# Changing a nanobody against methionine aminopeptidase

The target was methionine aminopeptidase from *Saccharolobus solfataricus*: MTEDELNKLLLAGKIAAKARDEVSLDVKASAKVLDICEEVESIIIENKAFPSFPCNISINSEAAHYSPTINDEKRIPEGAVVKLDLGAHIDGFISDTAITISLDSRYQRLLDASKTALEAAITNFKAGLSIGEIGRVIEKVIRAQGYKPIRNLGGHLIRRYELHAGVFIPNVYERGLGVIQSDSVYAIEPFATDGGGEVVEGKSITIYSLKNPNIKGLSSRENELIDFIYTRFNYLPFSERWLKEFSTNVDELRNNIKNLVKKGALRGYPILIEIKKGVVSQFEHTVIVKGDSIIVSTKSL

The starting nanobody, numbered sequentially along its chain, was: QVQLVESGGGVVQPGRSLRLSCAASGFTFSYYDMGWYRQAPGKQRELVASISSSGGSTNYADSVKGRFTISRDNSKNTMYLQMNSLKPEDTAVYYCAAGRYYEWGLDYDYWGQGTQVTVSS

The two are predicted to dock like this:
């Protein structure tokens, strides 16, 4: 990891933390989810970075993977438990962070479970430690509060232009996952729930990424869309909201995206929902492992 | 050390049934979502059915709904596919897969070697 790469990671982390902390104050009953996520993305762009993925805003039993659509009218319900998940990048050097806001004080202990689990995981995080031990720390903290960790969802290794670079950071103890590497970047994201402790796919798909740009048999227009996506986002996730410059006809755009997913050129990310419809809390930081120390790039300023 | 071993494939006539099994070892089976995939000659590998880590949620390809049933027994580290009313178009190599959600999608980390199912008169 060069000094230049480290500086870009740290700056991306600062920008994501700024967006998270400022916009979380606007998470209120009746607020439009579109307005919240556009403000997150605007802060990132105004600070000379790019969103590393579309702002996620997930409510109650929704654990992940909802981003507002074009002209989205969805609003935050009274008493909602809201996960705001966002990230920034500079030249593909990524930050990823999330916070949970509860509009119902009865869920504060659930929030504390995932927040304290994140703090404990970071305190124990070091090069050479078994990755499964991080899962044990998270699991122990969450279960001690009377909640369940989500066992089939977790954190990940991050690389340049790769949000998910093949290494899983579990929320439960698991052997055989290897050790934490020096000169590496990880997202640590405990998920706690009062439900069954697993997620399943819902029906809504609002987030996509490039999967295979070399699919044959595509129309000229479809190939143009793939080129537009690659040029702007590389392999990072994107929202239809970021494609308005390509096409002003929303129905045509959505049909093109749907066809490209069907043909294998794009990947869709269905919304993830807690299997028993339990309420989900998530907190997340990006950590940089450098030598024998760690840096939390997304810590509050 | 991780192994997924399929069994139960064979040659059958149309309209008959087969039951596939996938025996898992070397990982914590109950933490993983499981799936059956198939690949016919000259075609891309396709999802047939999937089952959540607890067994509480299942999903099926449209081509097999109502005919195939996925299940799992976490106490035996085994997943099953009951295939009823088999058709010639079900002919393929069937693969067992295990995966979990990273923040950005379900990835199947482990794959079996496959078992051949042939449906012919």
């Amino acid at each position: 990891m060069t000094e230049d790469e480290l500086n870009k990671l740290l700056l991306a982390g600062k920008i994501a933390a700024k967006a998270r902390d400022e916009v979380s104050l606007d998470v209120k009953a009746s607020a439009k989810v579109l307005d919240i996520c556009e403000e997150v993305e605007s802060i990132i762009i105004e600070n000379k970075a790019f969103p590393s993925f579309p702002c996620n805003i997930s409510i109650n039993s929704e654990a992940a993977h909802y981003s507002p659509t074009i002209n989205d009218e969805k609003r935050i319900p009274e008493g909602a438990v809201v996960k705001l998940d966002l990230g920034a990048h500079i030249d593909g050097f990524i930050s990823d962070t999330a916070i949970t806001i509860s509009l119902d004080s009865r869920y504060q202990r659930l929030l504390d479970a995932s927040k304290t689990a994140l703090e404990a995981a970071i305190t124990n995080f070091k090069a050479g430690l078994s990755i499964g031990e991080i899962g044990r720390v998270i699991e122990k903290v969450i279960r001690a509060q009377g909640y369940k960790p989500i066992r089939n969802l977790g954190g990940h290794l991050i690389r340049r232009y790769e949000l998910h670079a093949g290494v899983f950071i579990p929320n439960v103890y698991e052997r055989g996952l290897g050790v934490i590497q020096s000169d590496s970047v990880y997202a640590i994201e405990p998920f706690a729930t009062d439900g069954g402790g697993e997620v399943v796919e819902g029906k809504s798909i609002t987030i996509y990424s490039l999967k295979n740009p070399n699919i044959k048999g595509l129309s000229s227009r479809e190939n143009e869309l793939i080129d537009f996506i690659y040029t702007r986002f590389n392999y990072l996730p994107f929202s239809e909201r970021w494609l308005k410059e390509f096409s002003t006809n929303v129905d045509e755009l959505r049909n093109n995206i749907k066809n490209l997913v069907k043909k294998g050129a794009l990947r869709g990310y269905p919304i993830l929902i807690e299997i028993k419809k339990g309420v989900v809390s998530q907190f997340e930081h990006t950590v940089i492992v450098k030598g024998d120390s760690i840096i939390v790039s997304t810590k509050s300023l | 050390q991780v192994q997924l071993v399929e069994s139960g494939g064979g040659v059958v006539q149309p309209g008959r049934s087969l039951r596939l099994s996938c025996a898992a070892s070397g990982f914590t089976f109950s933490y993983y979502d499981m799936g059956w995939y198939r690949q016919a000659p000259g075609k891309q590998r396709e999802l047939v059915a999937s089952i959540s880590s607890s067994g509480g949620s299942t999903n099926y390809a449209d081509s097999v709904k109502g005919r195939f049933t996925i299940s799992r027994d976490n106490s035996k580290n085994t997943m099953y596919l009951q295939m009823n009313s088999l058709k010639p178009e079900d002919t393929a190599v069937y693969y067992c897969a295990a995966g979990r959600y990273y923040e950005w999608g379900l990835d199947y980390d482990y794959w079996g070697q496959g078992t051949q199912v042939t449906v012919s008169s």

Every structure and binding outcome here came from computational prediction, not from measurement.

## Y102F and D107S

Against the target, the Y102F, D107S variant was predicted to perform slightly worse than the baseline, our starting nanobody. In CDR3, F102 kept the target's H164 and F168 but traded G166 and V167 for H156. S107 gave up aspartate's hydrogen bond to target H164 and its salt bridge to R267. Neither change was kept.

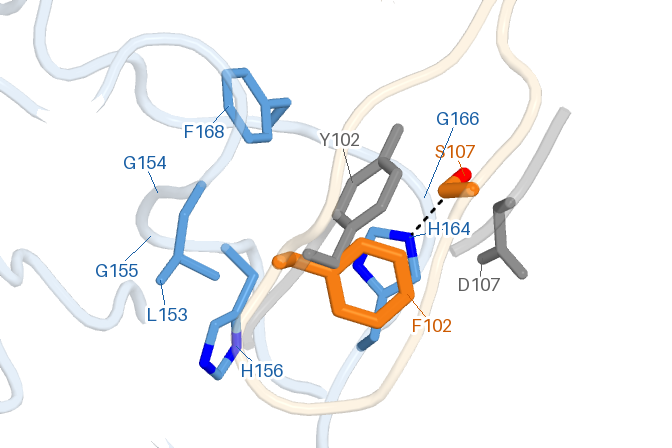
Y102F and D107S near target H156, H164 and F168, with old side chains gray, new ones orange and target residues blue. These views use one predicted model apiece and draw its polar contacts as dashes; the description keeps to bonds found in a majority of the models.

## L106P and D107S

After L106P and D107S, predicted affinity was about the same, and the baseline stood. Proline removed a backbone hydrogen bond to target R267, and serine again removed the salt bridge, so those links seemed dispensable.

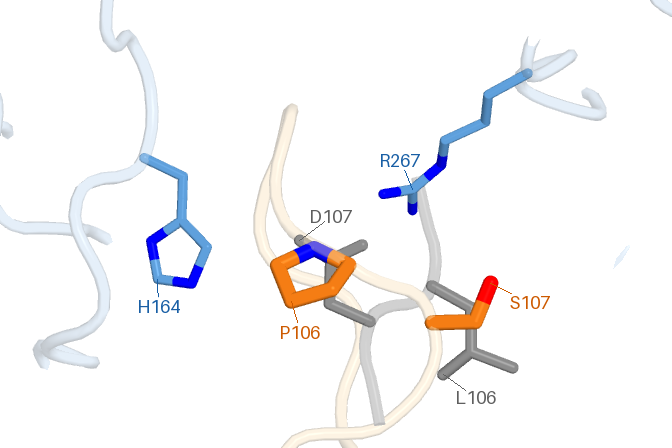
L106P and D107S beside target H164 and R267, with the old binder laid onto the new pose.

## D107Q

Here was the call for D107Q: predicted binding was flat. Neutral glutamine simply rested against target H164, without either of aspartate's polar links. The baseline stayed.

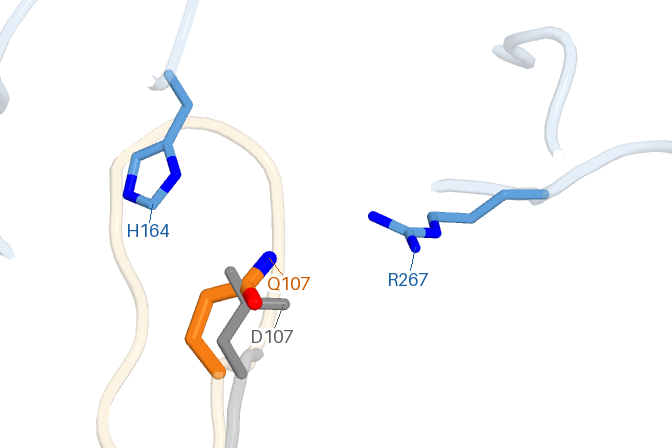
D107Q beside target H164 and R267.

## D107T

As a result of D107T, a little predicted affinity was gained, and this became the baseline. Threonine leaned on target H164 much as glutamine had, so the contacts did not explain its edge.

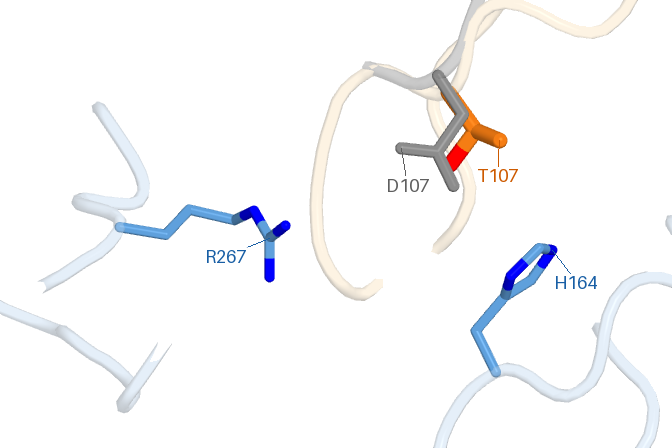
D107T beside target H164 and R267.

## E103D and T107S

So, the E103D, T107S variant versus the baseline: they were predicted to bind about equally, and neither change was kept. Shortening the acid at CDR3 position 103 still left a negative charge near the target's acidic D85, D96, E189 and E284. S107 made no lasting contact.

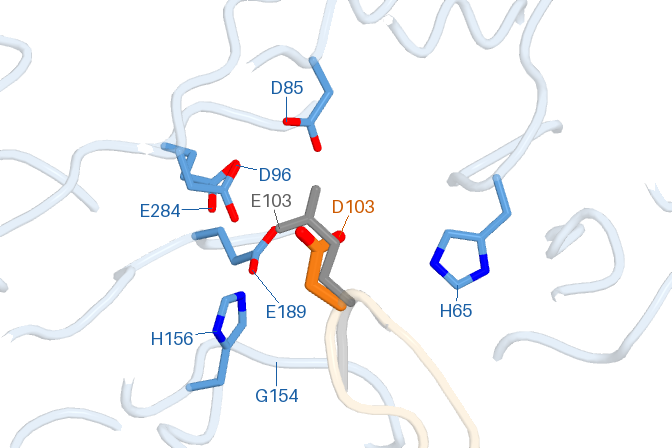
E103D among target D85, D96, E189 and E284.

## S57R and T107S

Under S57R and T107S, the modelled interface became slightly stronger, and both were carried forward. In CDR2, arginine lay against target V200 as serine had, while position 107 let go of target H164. Elsewhere, the binder's R100 and E103 gained hydrogen bonds to the target's backbone. A positive charge may have suited the surface near target E201.

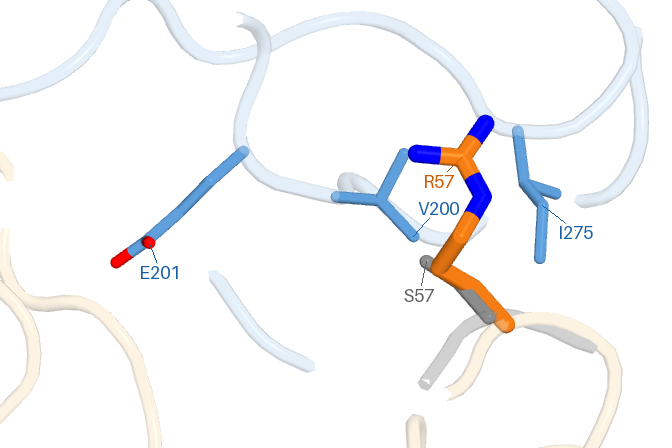
S57R beside target V200, E201 and I275.

## G56D and R57S

Against the target, the G56D, R57S variant performed worse than the baseline in the prediction and was dropped. D56 formed a salt bridge with target K276, but S57 only grazed V200, and the binder's E103 lost its backbone bond to target G154. A new salt bridge was no guarantee of improvement.

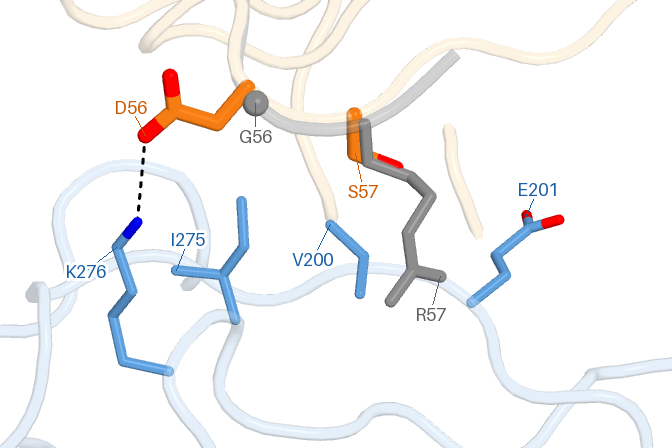
G56D and R57S near target V200, I275 and K276.

## S53G, E103K and W104F

After S53G, E103K and W104F, predicted affinity was higher, and all three entered the baseline. Where glutamate had faced like charges, K103 formed salt bridges with the target's D85, D96, E189 and E284. F104 occupied tryptophan's largely hydrophobic site among target F53, L163, I207, P237 and Y269. In CDR2, G53 lost serine's side-chain hydrogen bonds but kept a backbone bond to target E198. Relief of repulsion was a plausible reason for the gain, although the changes came together.

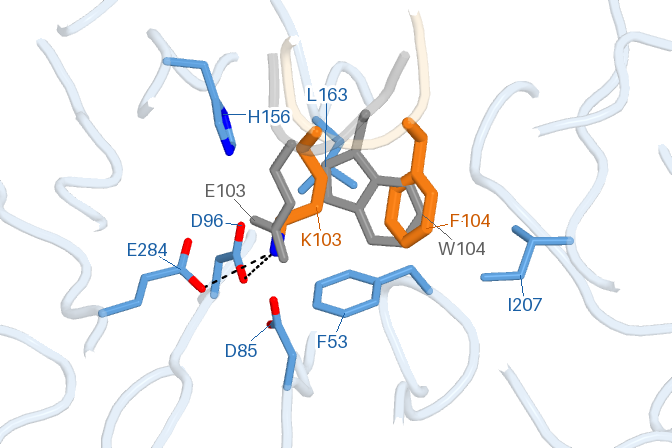
E103K and W104F among target F53, D85, D96, L163 and E284.

## Y102F

The call for Y102F alone: computed binding was flat, and tyrosine stayed. The ring still met target H164 and F168, though no longer G166 and V167, suggesting that the hydroxyl mattered little.

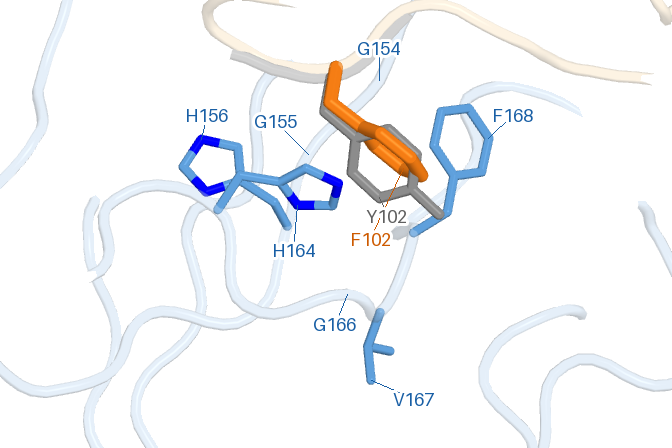
Y102F near target H164, G166, V167 and F168.

## R57S, F104W and S107D

As a result of R57S, F104W and S107D, predicted affinity was lost, so the baseline held. S57 lacked the hydrogen bond that arginine by now made to the backbone of target E201. The bulkier W104 lost contact with target N56 and a backbone bond to H65. D107 regained its hydrogen bond to target H164, apparently too little to compensate.

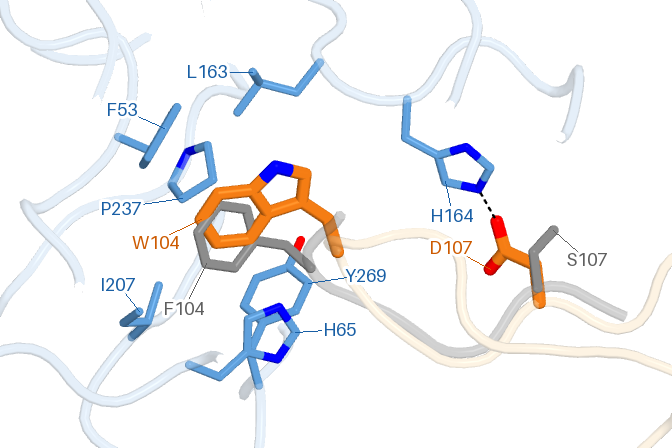
F104W and S107D near target F53, H65, H164 and Y269.

## D33N and R57S

So, D33N with R57S versus the baseline: the variant was predicted to bind slightly more weakly and was set aside. In CDR1, N33 preserved the hydrogen bond to target N152 while removing a negative charge near E198. That looked helpful, but S57 again gave up the bond to target E201, which may have outweighed it.

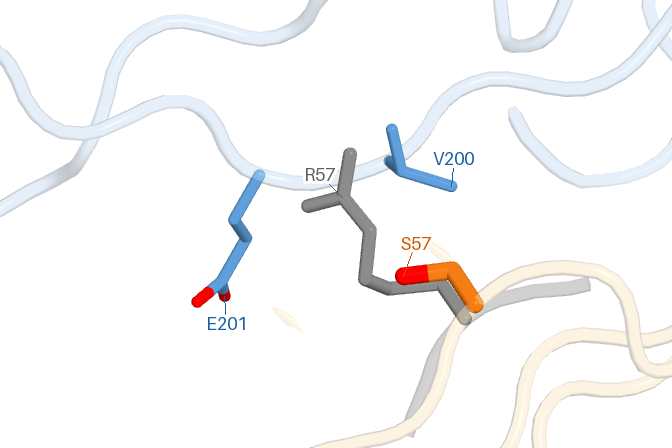
R57S beside target V200 and E201.

## Y102H and K103G

Under Y102H and K103G, the predicted interface became slightly stronger, giving a new baseline. H102 stayed against target G166 and F168, and its backbone bonded to H164. G103 surrendered all of lysine's salt bridges and made backbone hydrogen bonds to target H65 and G154. Perhaps, then, avoiding an acid at 103 mattered more than supplying a positive charge.

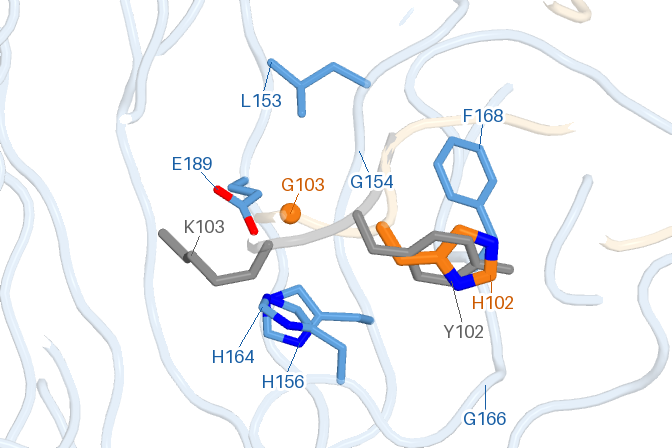
Y102H and K103G near target G154, H164, F168 and E189.

## Y101L

Against the target, the Y101L variant was predicted to perform far worse than the baseline and was discarded. This CDR3 tyrosine had paired its backbone with target N152 and G154, nestled against L153, V199 and L272, and hydrogen-bonded to E201. With leucine, the nanobody could not be placed reliably. The ring and hydroxyl probably anchored the loop in a way that a smaller aliphatic side chain could not.

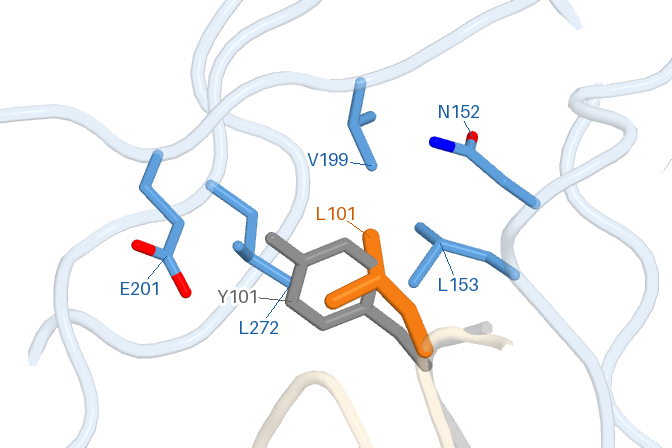
Y101L among target N152, L153, V199, E201 and L272.

## S50R and Y108W

After S50R and Y108W, computed affinity was slightly higher, and both were kept. In CDR2, S50 had made no stable contact, whereas the longer arginine reached target E201 for a salt bridge. Neither residue at CDR3 position 108 engaged the target consistently. The bridge offered a possible explanation, but it was never tested alone.

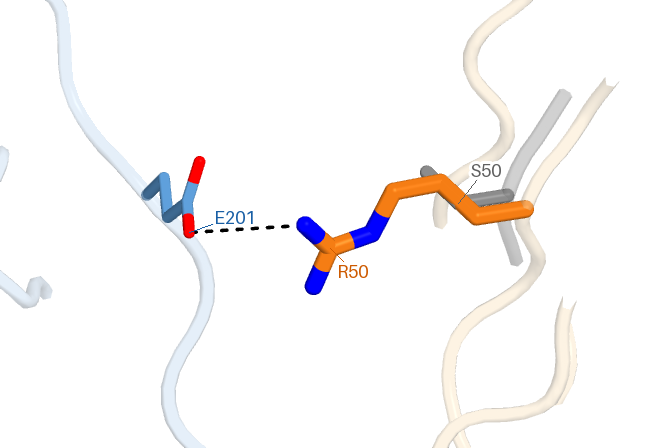
S50R beside target E201.

## D33T, R100I and H102G

Here was the call for D33T, R100I and H102G: predicted binding was far down, and the baseline remained. T33 lost the hydrogen bond to target N152. I100 still touched target N152 and F168 but could not form arginine's salt bridge to E174, and G102 had no ring to lay against F168. The binder's Y101 and G103 also lost their backbone bonds to target G154, suggesting that the changes together unsettled the loop.

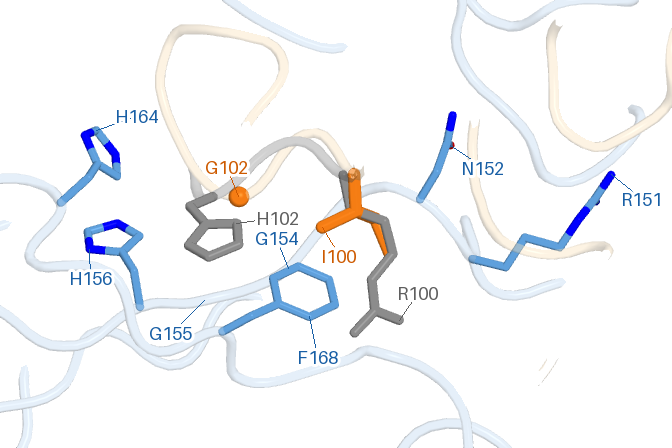
R100I and H102G near target N152, G154, H164 and F168.

## R57D, G103K and S107Y

As a result of R57D, G103K and S107Y, modelled affinity was lost, and none was kept. K103 restored the salt bridges to the target's acidic cluster, and Y107 met target H164. However, both the hydrogen bond from position 57 and the salt bridge from R50 to target E201 disappeared. Placing an acid near that glutamate may have cost more than lysine returned.

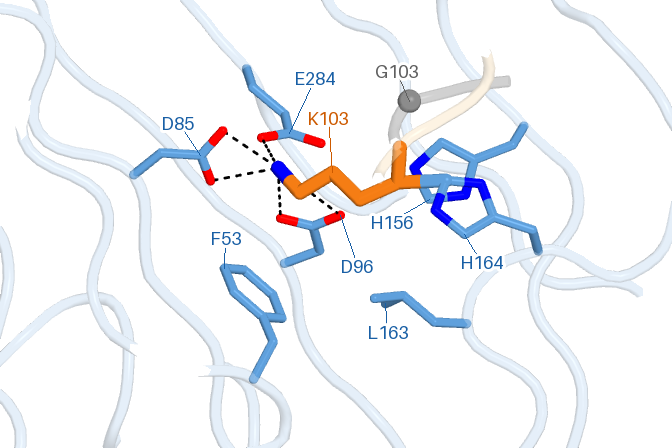
G103K among target D85, D96, H156 and E284.

## R57S, G105D and S107Y

So, the R57S, G105D, S107Y variant versus the baseline: they were expected to bind about the same, and the baseline stayed. Where glycine had only brushed the target, D105 in CDR3 hydrogen-bonded to H164 and Y269 and formed a salt bridge with R267. Y107 touched target G166. These gains may have offset the bond to target E201 lost with R57S.

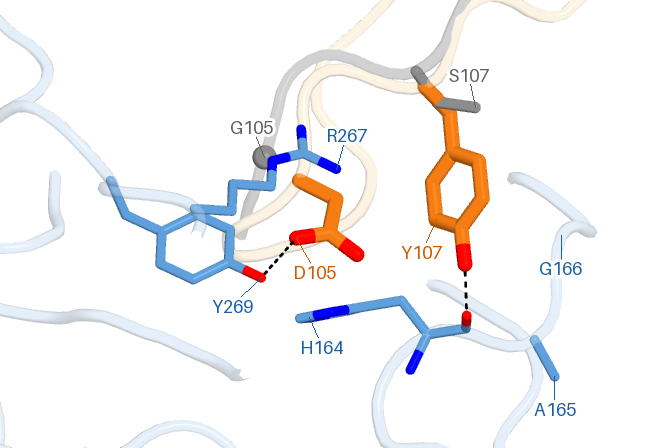
G105D and S107Y near target H164, G166, R267 and Y269.

## What this target wanted from a binder

The best design emerged from the S50R, Y108W variant and was predicted to bind far better than the start, with a confidently modelled interface. Overall, it carried S50R, S53G, S57R, Y102H, E103G, W104F, D107S and Y108W.

Its sequence was: QVQLVESGGGVVQPGRSLRLSCAASGFTFSYYDMGWYRQAPGKQRELVARISGSGGRTNYADSVKGRFTISRDNSKNTMYLQMNSLKPEDTAVYYCAAGRYHGFGLSWDYWGQGTQVTVSS

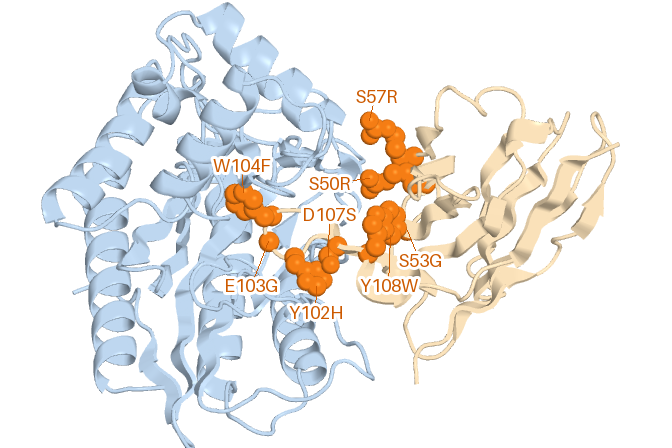
The final complex, with the target pale blue, the binder pale orange and side chains that differ from the start as orange spheres.

The predictions favored an interface carried by CDR3, with tyrosine at 101 as the clearest requirement. Around it, they favored arginine at 100 reaching target E174, a ring at 102 against target F168, and phenylalanine at 104 in the hydrophobic site, although that evidence came mostly from combined changes. At 103, designs with glycine or lysine were preferred to those with an acid facing the target's acidic cluster. Position 107 tolerated several side chains.

Outside CDR3, the favored design set arginines at 50 and 57 toward target E201, and retained hydrogen bonds from the binder's Y32, D33 and S54 to the target's E174, N152 and E198, respectively. The predictions argued against leucine at 101, against stripping down 33, 100 and 102 together, and, more tentatively, against giving up R57 without compensating contacts.